Side-chain replacements in a nanobody directed at a four helix bundle protein

The target was a four helix bundle protein from Bdellovibrionales.

Target sequence: MARSKHLKIYQDAYHFTRELYRIKLKLPKALKYDLGEQISSSALRMLKGVVVANGSKNKNSSLQVVTLEIEVIWVFLRMLLDLQGISKGEFNLLSERLVEISKQNNNWRSWAKKVDTAVEIV

Starting nanobody, numbered sequentially along the chain: QVQLQESGGGLVQAGGSLRLSCAASERVLQYMVVGWFRQAPGREREFLAQIDSFDGKTYYAESVKDRTTISRDNAKNTVYLEMNNLNADDTGIYFCAAQFVPKGFKASDYSYWGQGTQVTVSS

Predicted starting complex, target first:
């Protein structure tokens, strides 16, 4: 049984979530306790989705949660940029990291879909 | 790491039209700003058009805005450039480029680049 901390997607999601918390701590009060809370909560759900997928035989639902949270995080990141809660440099770096997480999640979903179809009859 | 691939280049007669496509290796163009540039021999890359995929806003270089359209198809993860009424000055290599940060119109603002596709306008 593979442990989550050895997966590249887990490491990338963990580091991304940590970066978001670091940014949240520096946000102005007007953004910290609303938008900051929403984006960090989405990042934690993304990370949880990776952990649950790794420990599950049927991974489809947990990996779909990861997909949905990635989309939500991107919307909130753009809101933070537009409201000047993060810099252009921060937005670019976080977006590049999110692309890598999204790519790995999509590849994992494709693999899991093939395995579930091939093995599971009922 | 986003890889971009242009297609649709080639030989076009003066007065004709071109339609270029830009596809990405990952389904992320809907979160990005995508631009088109061109480079004539011996010249620097010239900005043509940009679409901000987040809000759908488009921007055009003044020199081409009357005959140029940039558009997107998120289902195909593709951005298009259409240009009409071509002339010899339109000959060059056309590049697709992408970035996450809005309001960048210079080549140096773009992080990801295609290899380019040659467009040649015959008289």
């Amino acid at each position: 049984m593979a442990r989550s901390k050895h997966l590249k997607i887990y490491q990338d999601a963990y580091h991304f979530t940590r970066e978001l918390y670091r940014i949240k701590l520096k946000l102005p009060k007007a953004l910290k306790y609303d938008l900051g809370e929403q984006i960090s909560s989405s990042a934690l759900r993304m990370l949880k989705g990776v952990v649950v997928a790794n420990g599950s035989k049927n991974k489809n639902s947990s990996l779909q949660v990861v997909t949905l949270e990635i989309e939500v995080i991107w919307v909130f990141l753009r809101m933070l940029l537009d409201l000047q809660g993060i810099s252009k440099g921060e937005f670019n770096l976080l977006s590049e990291r999110l692309v890598e997480i999204s790519k790995q999640n999509n590849n994992w979903r494709s693999w899991a879909k093939k395995v579930d179809t091939a093995v599971e009859i009922v | 790491q986003v890889q971009l691939q242009e297609s649709g280049g080639g030989l076009v007669q003066a007065g004709g039209s071109l339609r270029l496509s830009c596809a990405a290796s990952e389904r992320v163009l809907q979160y990005m700003v995508v631009g088109w540039f061109r480079q004539a021999p011996g010249r620097e890359r010239e900005f043509l058009a940009q679409i901000d995929s987040f809000d759908g806003k488009t921007y055009y270089a003044e020199s081409v805005k009357d005959r140029t359209t940039i558009s997107r198809d998120n289902a195909k993860n593709t951005v298009y450039l259409e240009m009409n009424n071509l002339n010899a000055d339109d000959t060059g290599i056309y590049f697709c480029a992408a970035q996450f940060v809005p309001k960048g119109f210079k080549a140096s603002d773009y992080s990801y680049w295609g290899q380019g596709t040659q467009v040649t306008v015959s008289s």

All structures and effects on binding described here were computed, and none was tested by experiment.

The first mutant of the starting design, the initial incumbent, carried D52E, F100P and P102N. Binder D52, in CDR2, had formed a salt bridge with target R78. In CDR3, F100 had rested against target W74, F91, S95, E96 and V99, while P102 only grazed target R78 and K88. The mutant underperformed badly in silico and could not be placed reliably on the target. Proline probably could not cover the same helical surface as phenylalanine, although the other replacements may have contributed.

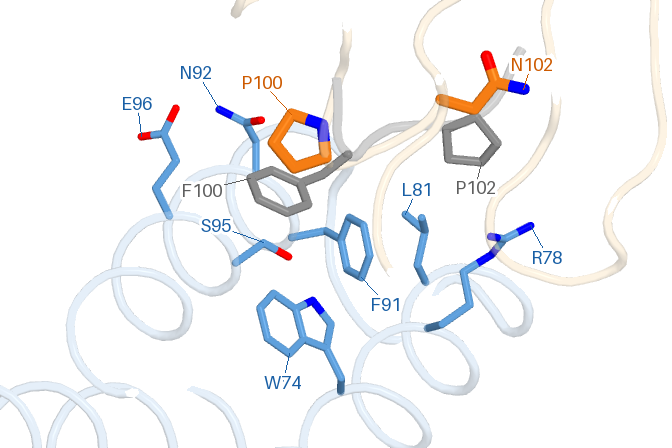
F100P and P102N superimposed on the incumbent's pose near target W74, R78 and F91, with old side chains gray, new ones orange and target residues blue. Each close-up shows one of several predicted models, with close polar atoms joined by dashes; some don't hold up in repeat predictions, and the text doesn't count them.

The second mutant combined Y31A, D52T and F100N. Binder Y31, in CDR1, had leaned on target W74, D52 had paired with target R78, and F100 had covered the patch around target F91. Predicted affinity fell steeply, and no dependable binding mode emerged. Removing two aromatic rings and a charge at once probably left too little to anchor the nanobody.

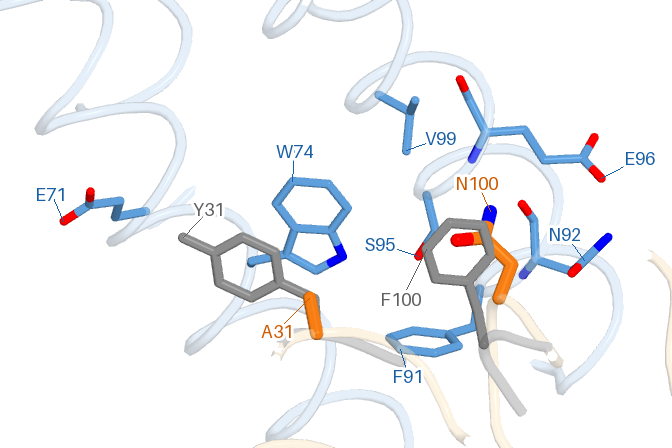
F100N and Y31A superimposed on the incumbent's pose near target E71, W74 and F91.

E26Q and Y31V altered CDR1, where E26 had lain against target K103 and Y31 against target W74. This was a much poorer predicted binder, with an uncertain orientation. Short, branched valine may have been unable to reach the tryptophan as a ring could, though glutamine also removed a negative charge beside the lysine.

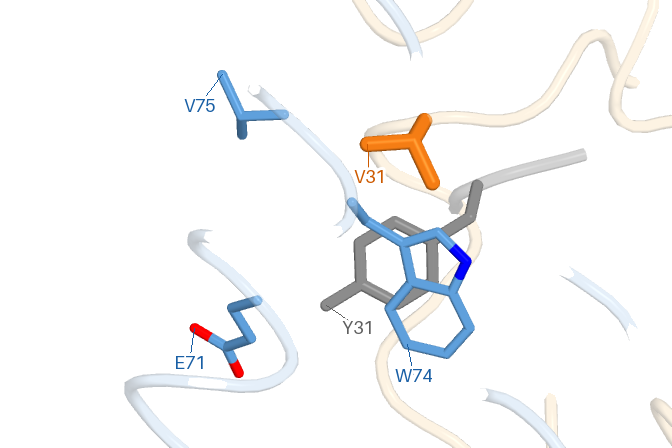
Y31V with target E71, W74 and V75.

Next came Y31H, D52S and S111T. Binder Y31 and D52 had engaged target W74 and R78, respectively, and S111 in CDR3 had brushed target N92 and E96. The mutant was inferior by the score. H31 kept a ring against target W74 and hydrogen-bonded to target E71, T111 stayed marginal, and S52 made no lasting contact. The missing salt bridge was the likeliest cost.

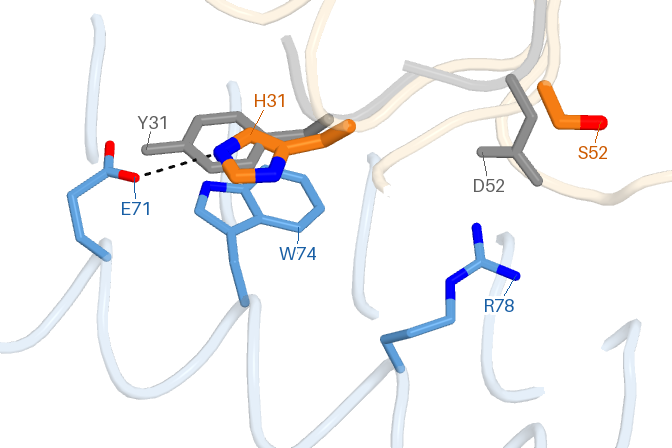
Y31H and D52S with target E71, W74 and R78.

The fifth mutant carried V28P, D52E and Y112V. Binder V28 had lightly touched target W74 and V99, Y112 had skimmed target E96, and D52 had bridged to target R78. The set was predicted to be very harmful, and the complex was left ill-defined. Proline may have distorted CDR1, or the longer glutamate may have fitted the arginine poorly despite retaining the charge.

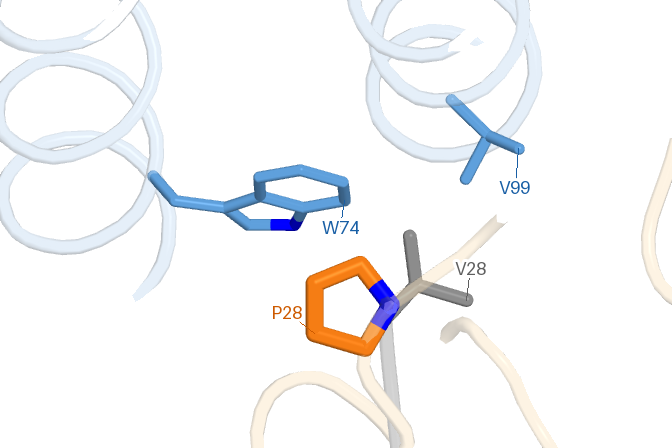
V28P superimposed on the incumbent's pose near target W74 and V99.

F100L, V101L and S111L placed leucines in CDR3. Binder F100 had spanned the surface from target W74 to V99, V101 had sat against target K88 and F91, and S111 had been peripheral. The mutant underperformed by a wide margin in silico, yielding no trustworthy pose. Since the first two positions stayed hydrophobic, shape may have mattered more than nonpolar character alone.

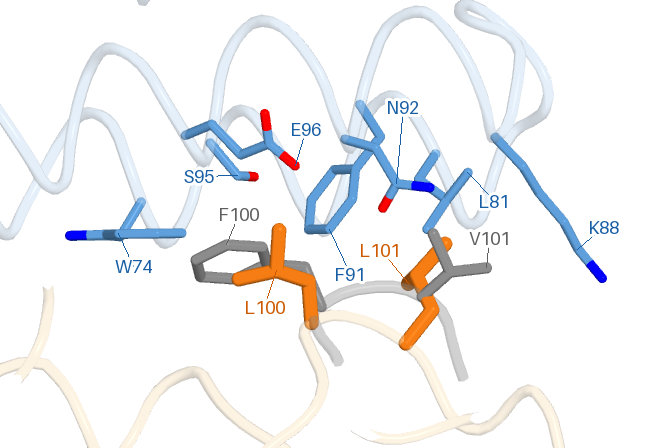
F100L and V101L with target W74, K88, F91 and S95.

E26V, F54E and P102Y touched each binding loop. Binder E26 had contacted target K103, F54 in CDR2 had lain over target V75 and R78, and P102 had made only glancing contact. Predicted affinity dropped sharply, and the placement became unreliable. Glutamate could in principle pair with the arginine, but it lacked a flat face to lay across it, which was one possible cause.

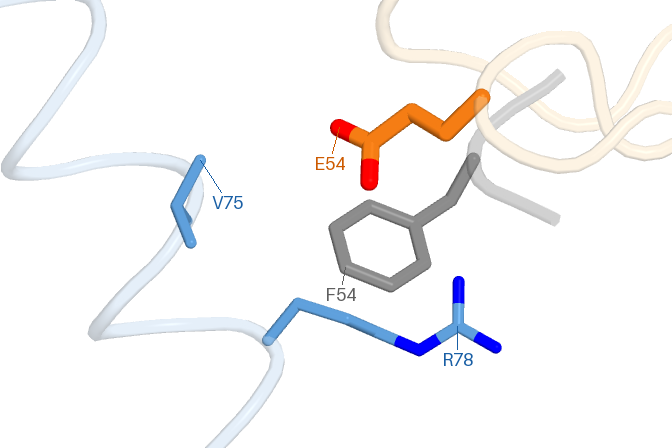
F54E superimposed on the incumbent's pose near target V75 and R78.

In the eighth mutant the replacements were Y31F, D55Y and V101L. Binder Y31 had met target W74, D55 had just reached target R78, and V101 had adjoined target K88 and F91. It proved a far poorer predicted binder. F31 nevertheless contacted target E71 and W74, and Y55 lay on target R78 and hydrogen-bonded to target D82. L101 traded target F91 for N92, while binder F100 lost target E96. The larger leucine may have unseated CDR3, but the contacts did not account for so large a decline.

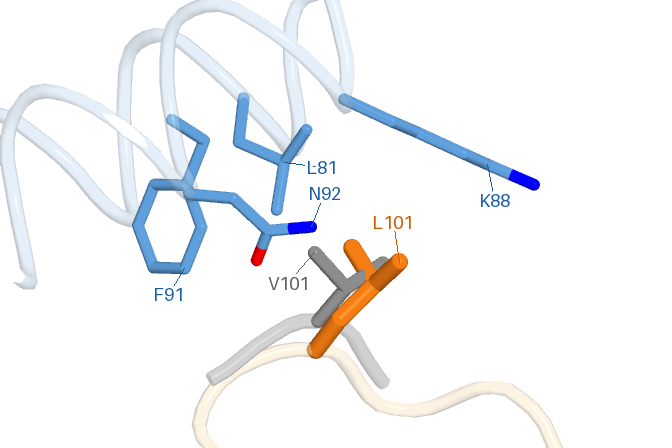
V101L with target K88, F91 and N92.

E26L and F100N replaced the glutamate beside target K103 and the ring covering target W74, F91, S95, E96 and V99. The pair was predicted to be harmful. L26 spread across target S102, K103 and N106, but N100 retained only target S95. The gain in CDR1 apparently did not repay the surface given up in this pose.

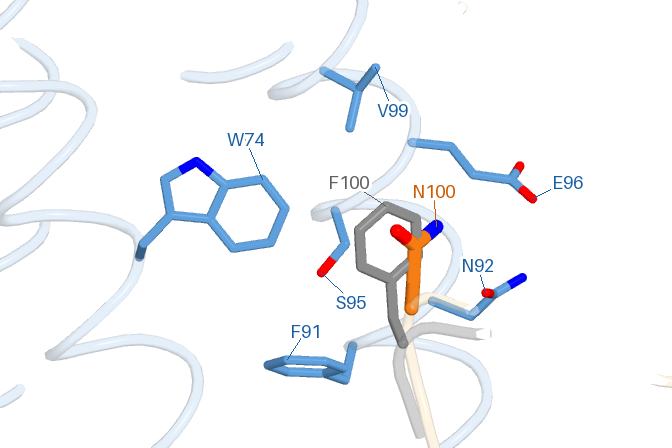
F100N with target W74, F91, S95 and V99.

The tenth mutant combined E26L, Q30P and F100N. Binder E26 and F100 had the contacts just described, whereas Q30, in CDR1, had no persistent partner. It outperformed the starting design in silico and became the incumbent. L26 again covered target S102, K103 and N106, while N100 touched target S95 and hydrogen-bonded to target N92. Binder R27 gained a salt bridge to target E71, against which Y31 now packed and formed a hydrogen bond, although binder Q1 lost its backbone hydrogen bond to target E100. Only Q30P distinguished this mutant from the preceding one, so it accounted for the difference. As P30 itself made no steady contact, it probably acted by restraining the loop in a shape that presented its neighbors to the target.

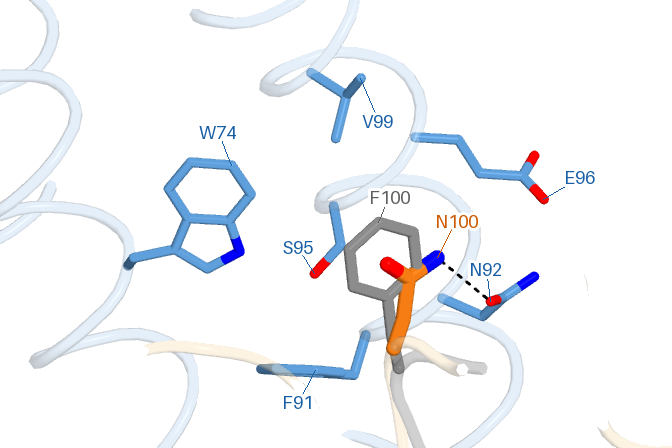
F100N with target F91, N92, S95 and E96.

V28I, N100F and P102N were then applied to this incumbent. Binder V28 had rested on target W74, N100 had engaged target N92 and S95, and P102 had hydrogen-bonded through its backbone to target K88. Predicted affinity rose, and all three replacements were carried forward. I28 stayed on the tryptophan, N102 preserved the backbone bond, and F100 covered target F91, N92, S95, E96 and V99, although binder V101 lost target F91. Greater nonpolar burial may have helped, but no single replacement could be credited.

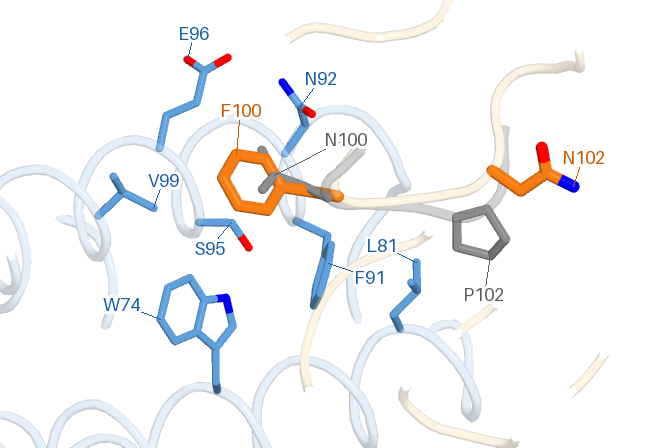
N100F and P102N with target F91, N92, S95 and V99.

The twelfth mutant carried L26A and F100N. Binder L26 had lain along target S102, K103 and N106, and F100 along the stretch from target F91 to V99. It was superior by the score and took over as incumbent. A26 kept target S102 and N106, while N100 fitted against target N92, S95 and E96 and hydrogen-bonded to S95. Elsewhere, binder F54 reached target W74, V101 regained target F91, and Y112 met target V99. The smaller side chains may have let the surrounding residues settle closer. The value of phenylalanine or asparagine at binder position 100 thus seemed to depend on the rest of the design.

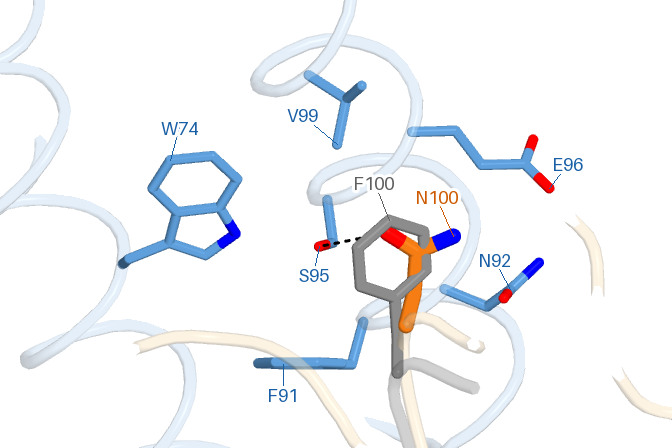
F100N with target N92, S95, E96 and V99.

Y31S and D55W followed. Binder Y31 had contacted target W74 and hydrogen-bonded to target E71, and D55 by now formed a salt bridge with target R78. The mutant underperformed severely in silico, with no credible docking arrangement. Serine kept a hydroxyl but probably lacked the reach to use it, and tryptophan exchanged a complementary charge for bulk.

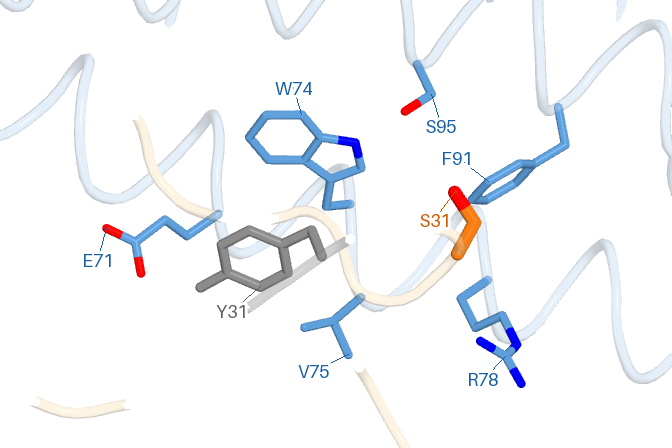
Y31S superimposed on the incumbent's pose near target E71, W74 and R78.

I28L and F54Q changed the setting of target W74, which binder I28 and F54 had both touched, the latter also covering target R78. Predicted affinity fell greatly, and the pose was indeterminate. Flexible, polar glutamine was probably a poor substitute for the ring, though the altered branching at position 28 could also have mattered.

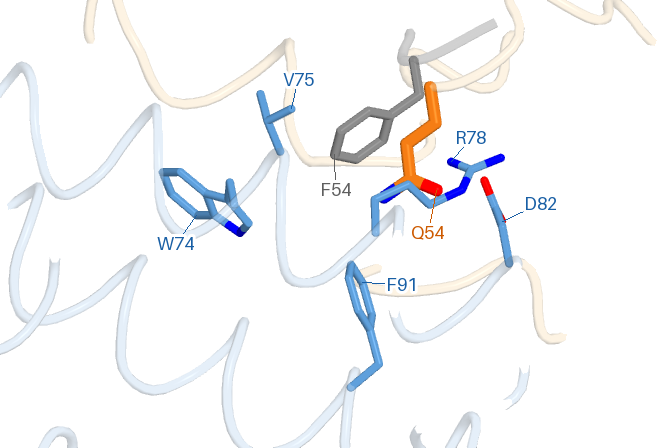
F54Q superimposed on the incumbent's pose near target W74, V75 and R78.

The fifteenth mutant carried R27Y, I28E and F54S. Binder R27 had paired with target E71, I28 had abutted target W74, and F54 had contacted target W74 and R78. Together the replacements were predicted to be highly harmful, and no well-supported complex resulted. They removed a salt bridge and put polar groups in place of nonpolar ones around the tryptophan, either of which might have sufficed.

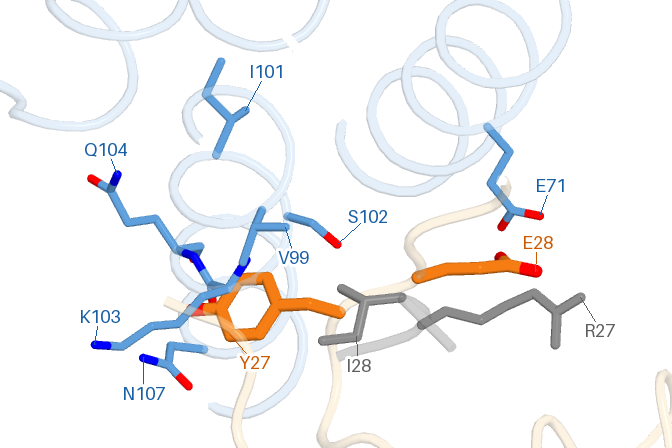
R27Y and I28E superimposed on the incumbent's pose near target E71, V99 and K103.

R27K, V101E and Y112K placed charged residues at positions where binder R27 had bridged to target E71, V101 had nestled against target K88, F91 and N92, and Y112 had covered target V99. The result was markedly inferior by the score, and its position on the target was unresolved. Burying charges against phenylalanine and valine was probably costly, even with target K88 near the new glutamate.

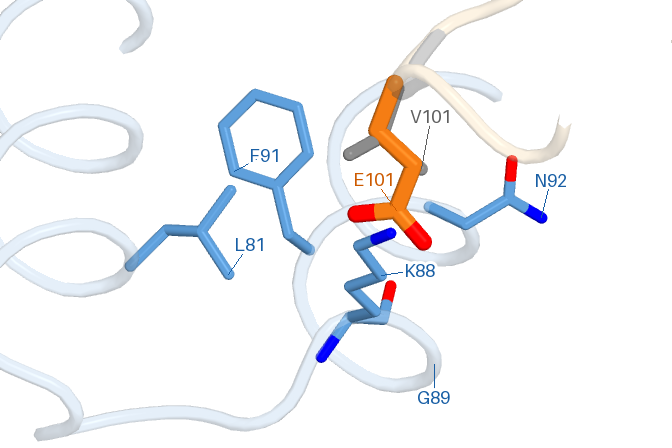
V101E superimposed on the incumbent's pose near target K88, F91 and N92.

Another mutant combined Y31H, D52R and S111A. Binder Y31 had engaged target E71 and W74, D52 had paired with target R78, and S111 had scarcely reached target E96. It was a much poorer predicted binder. H31 kept the tyrosine's contacts and added a backbone hydrogen bond with target R78, but R52 and A111 found no stable partner. Binder I28 and F54 both left target W74, with I28 moving to target V99. Binder A26 exchanged target N106 for K103, and S25 gained a backbone hydrogen bond with N106. Reversing the charge beside target R78 probably caused repulsion and shifted the interface.

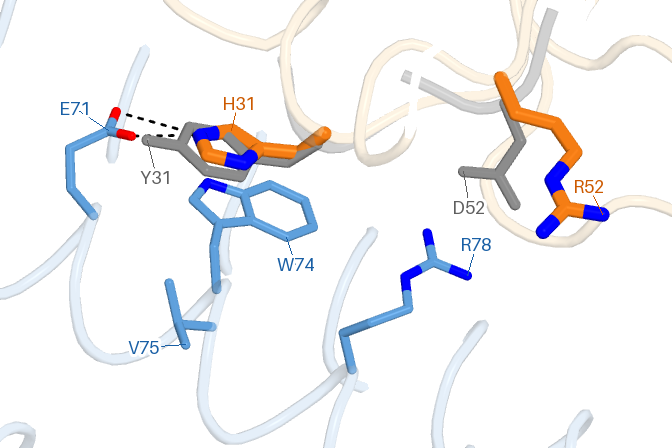
Y31H and D52R with target E71, W74 and R78.

The best design overall was the twelfth mutant, a far better predicted binder than the start, with a confidently modeled interface. It retained E26A, V28I, Q30P, F100N and P102N.

Final sequence: QVQLQESGGGLVQAGGSLRLSCAASARILPYMVVGWFRQAPGREREFLAQIDSFDGKTYYAESVKDRTTISRDNAKNTVYLEMNNLNADDTGIYFCAAQNVNKGFKASDYSYWGQGTQVTVSS

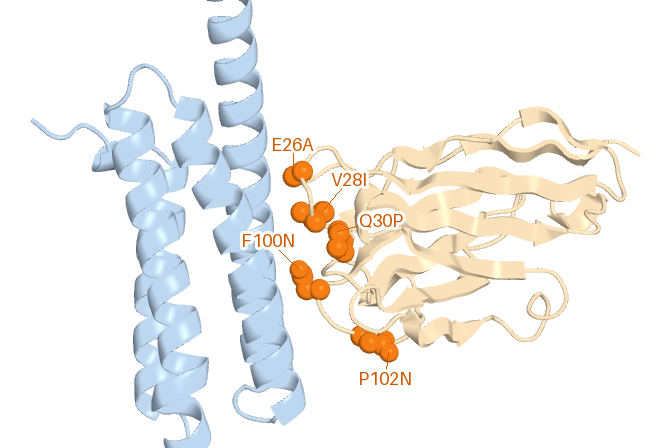
The final complex, with the target pale blue, the binder pale orange and side chains differing from the start as orange spheres.

The predictions favored a binder that surrounded target W74 with nonpolar and aromatic side chains, here I28, Y31, M32 and F54, and matched the charges on either side. Target E71 was served by binder R27 and a hydrogen bond from Y31, and target R78 by the aspartates at binder positions 52 and 55. Proline at binder position 30 appeared to support this arrangement indirectly. On the other helical stretch, the preferred design placed compact V101 against target K88 and F91, Y112 over target V99, and small A26 by target S102 and N106. Binder position 100 could carry phenylalanine or, with the reshaped CDR1, a hydrogen-bonding asparagine, while position 102 contributed through its backbone. The predictions disfavored mutants that lost the ring at binder position 31 or 54, replaced D52, enlarged or charged V101, or introduced charge at position 28 or 112, although each of these replacements was assessed only in combination with others.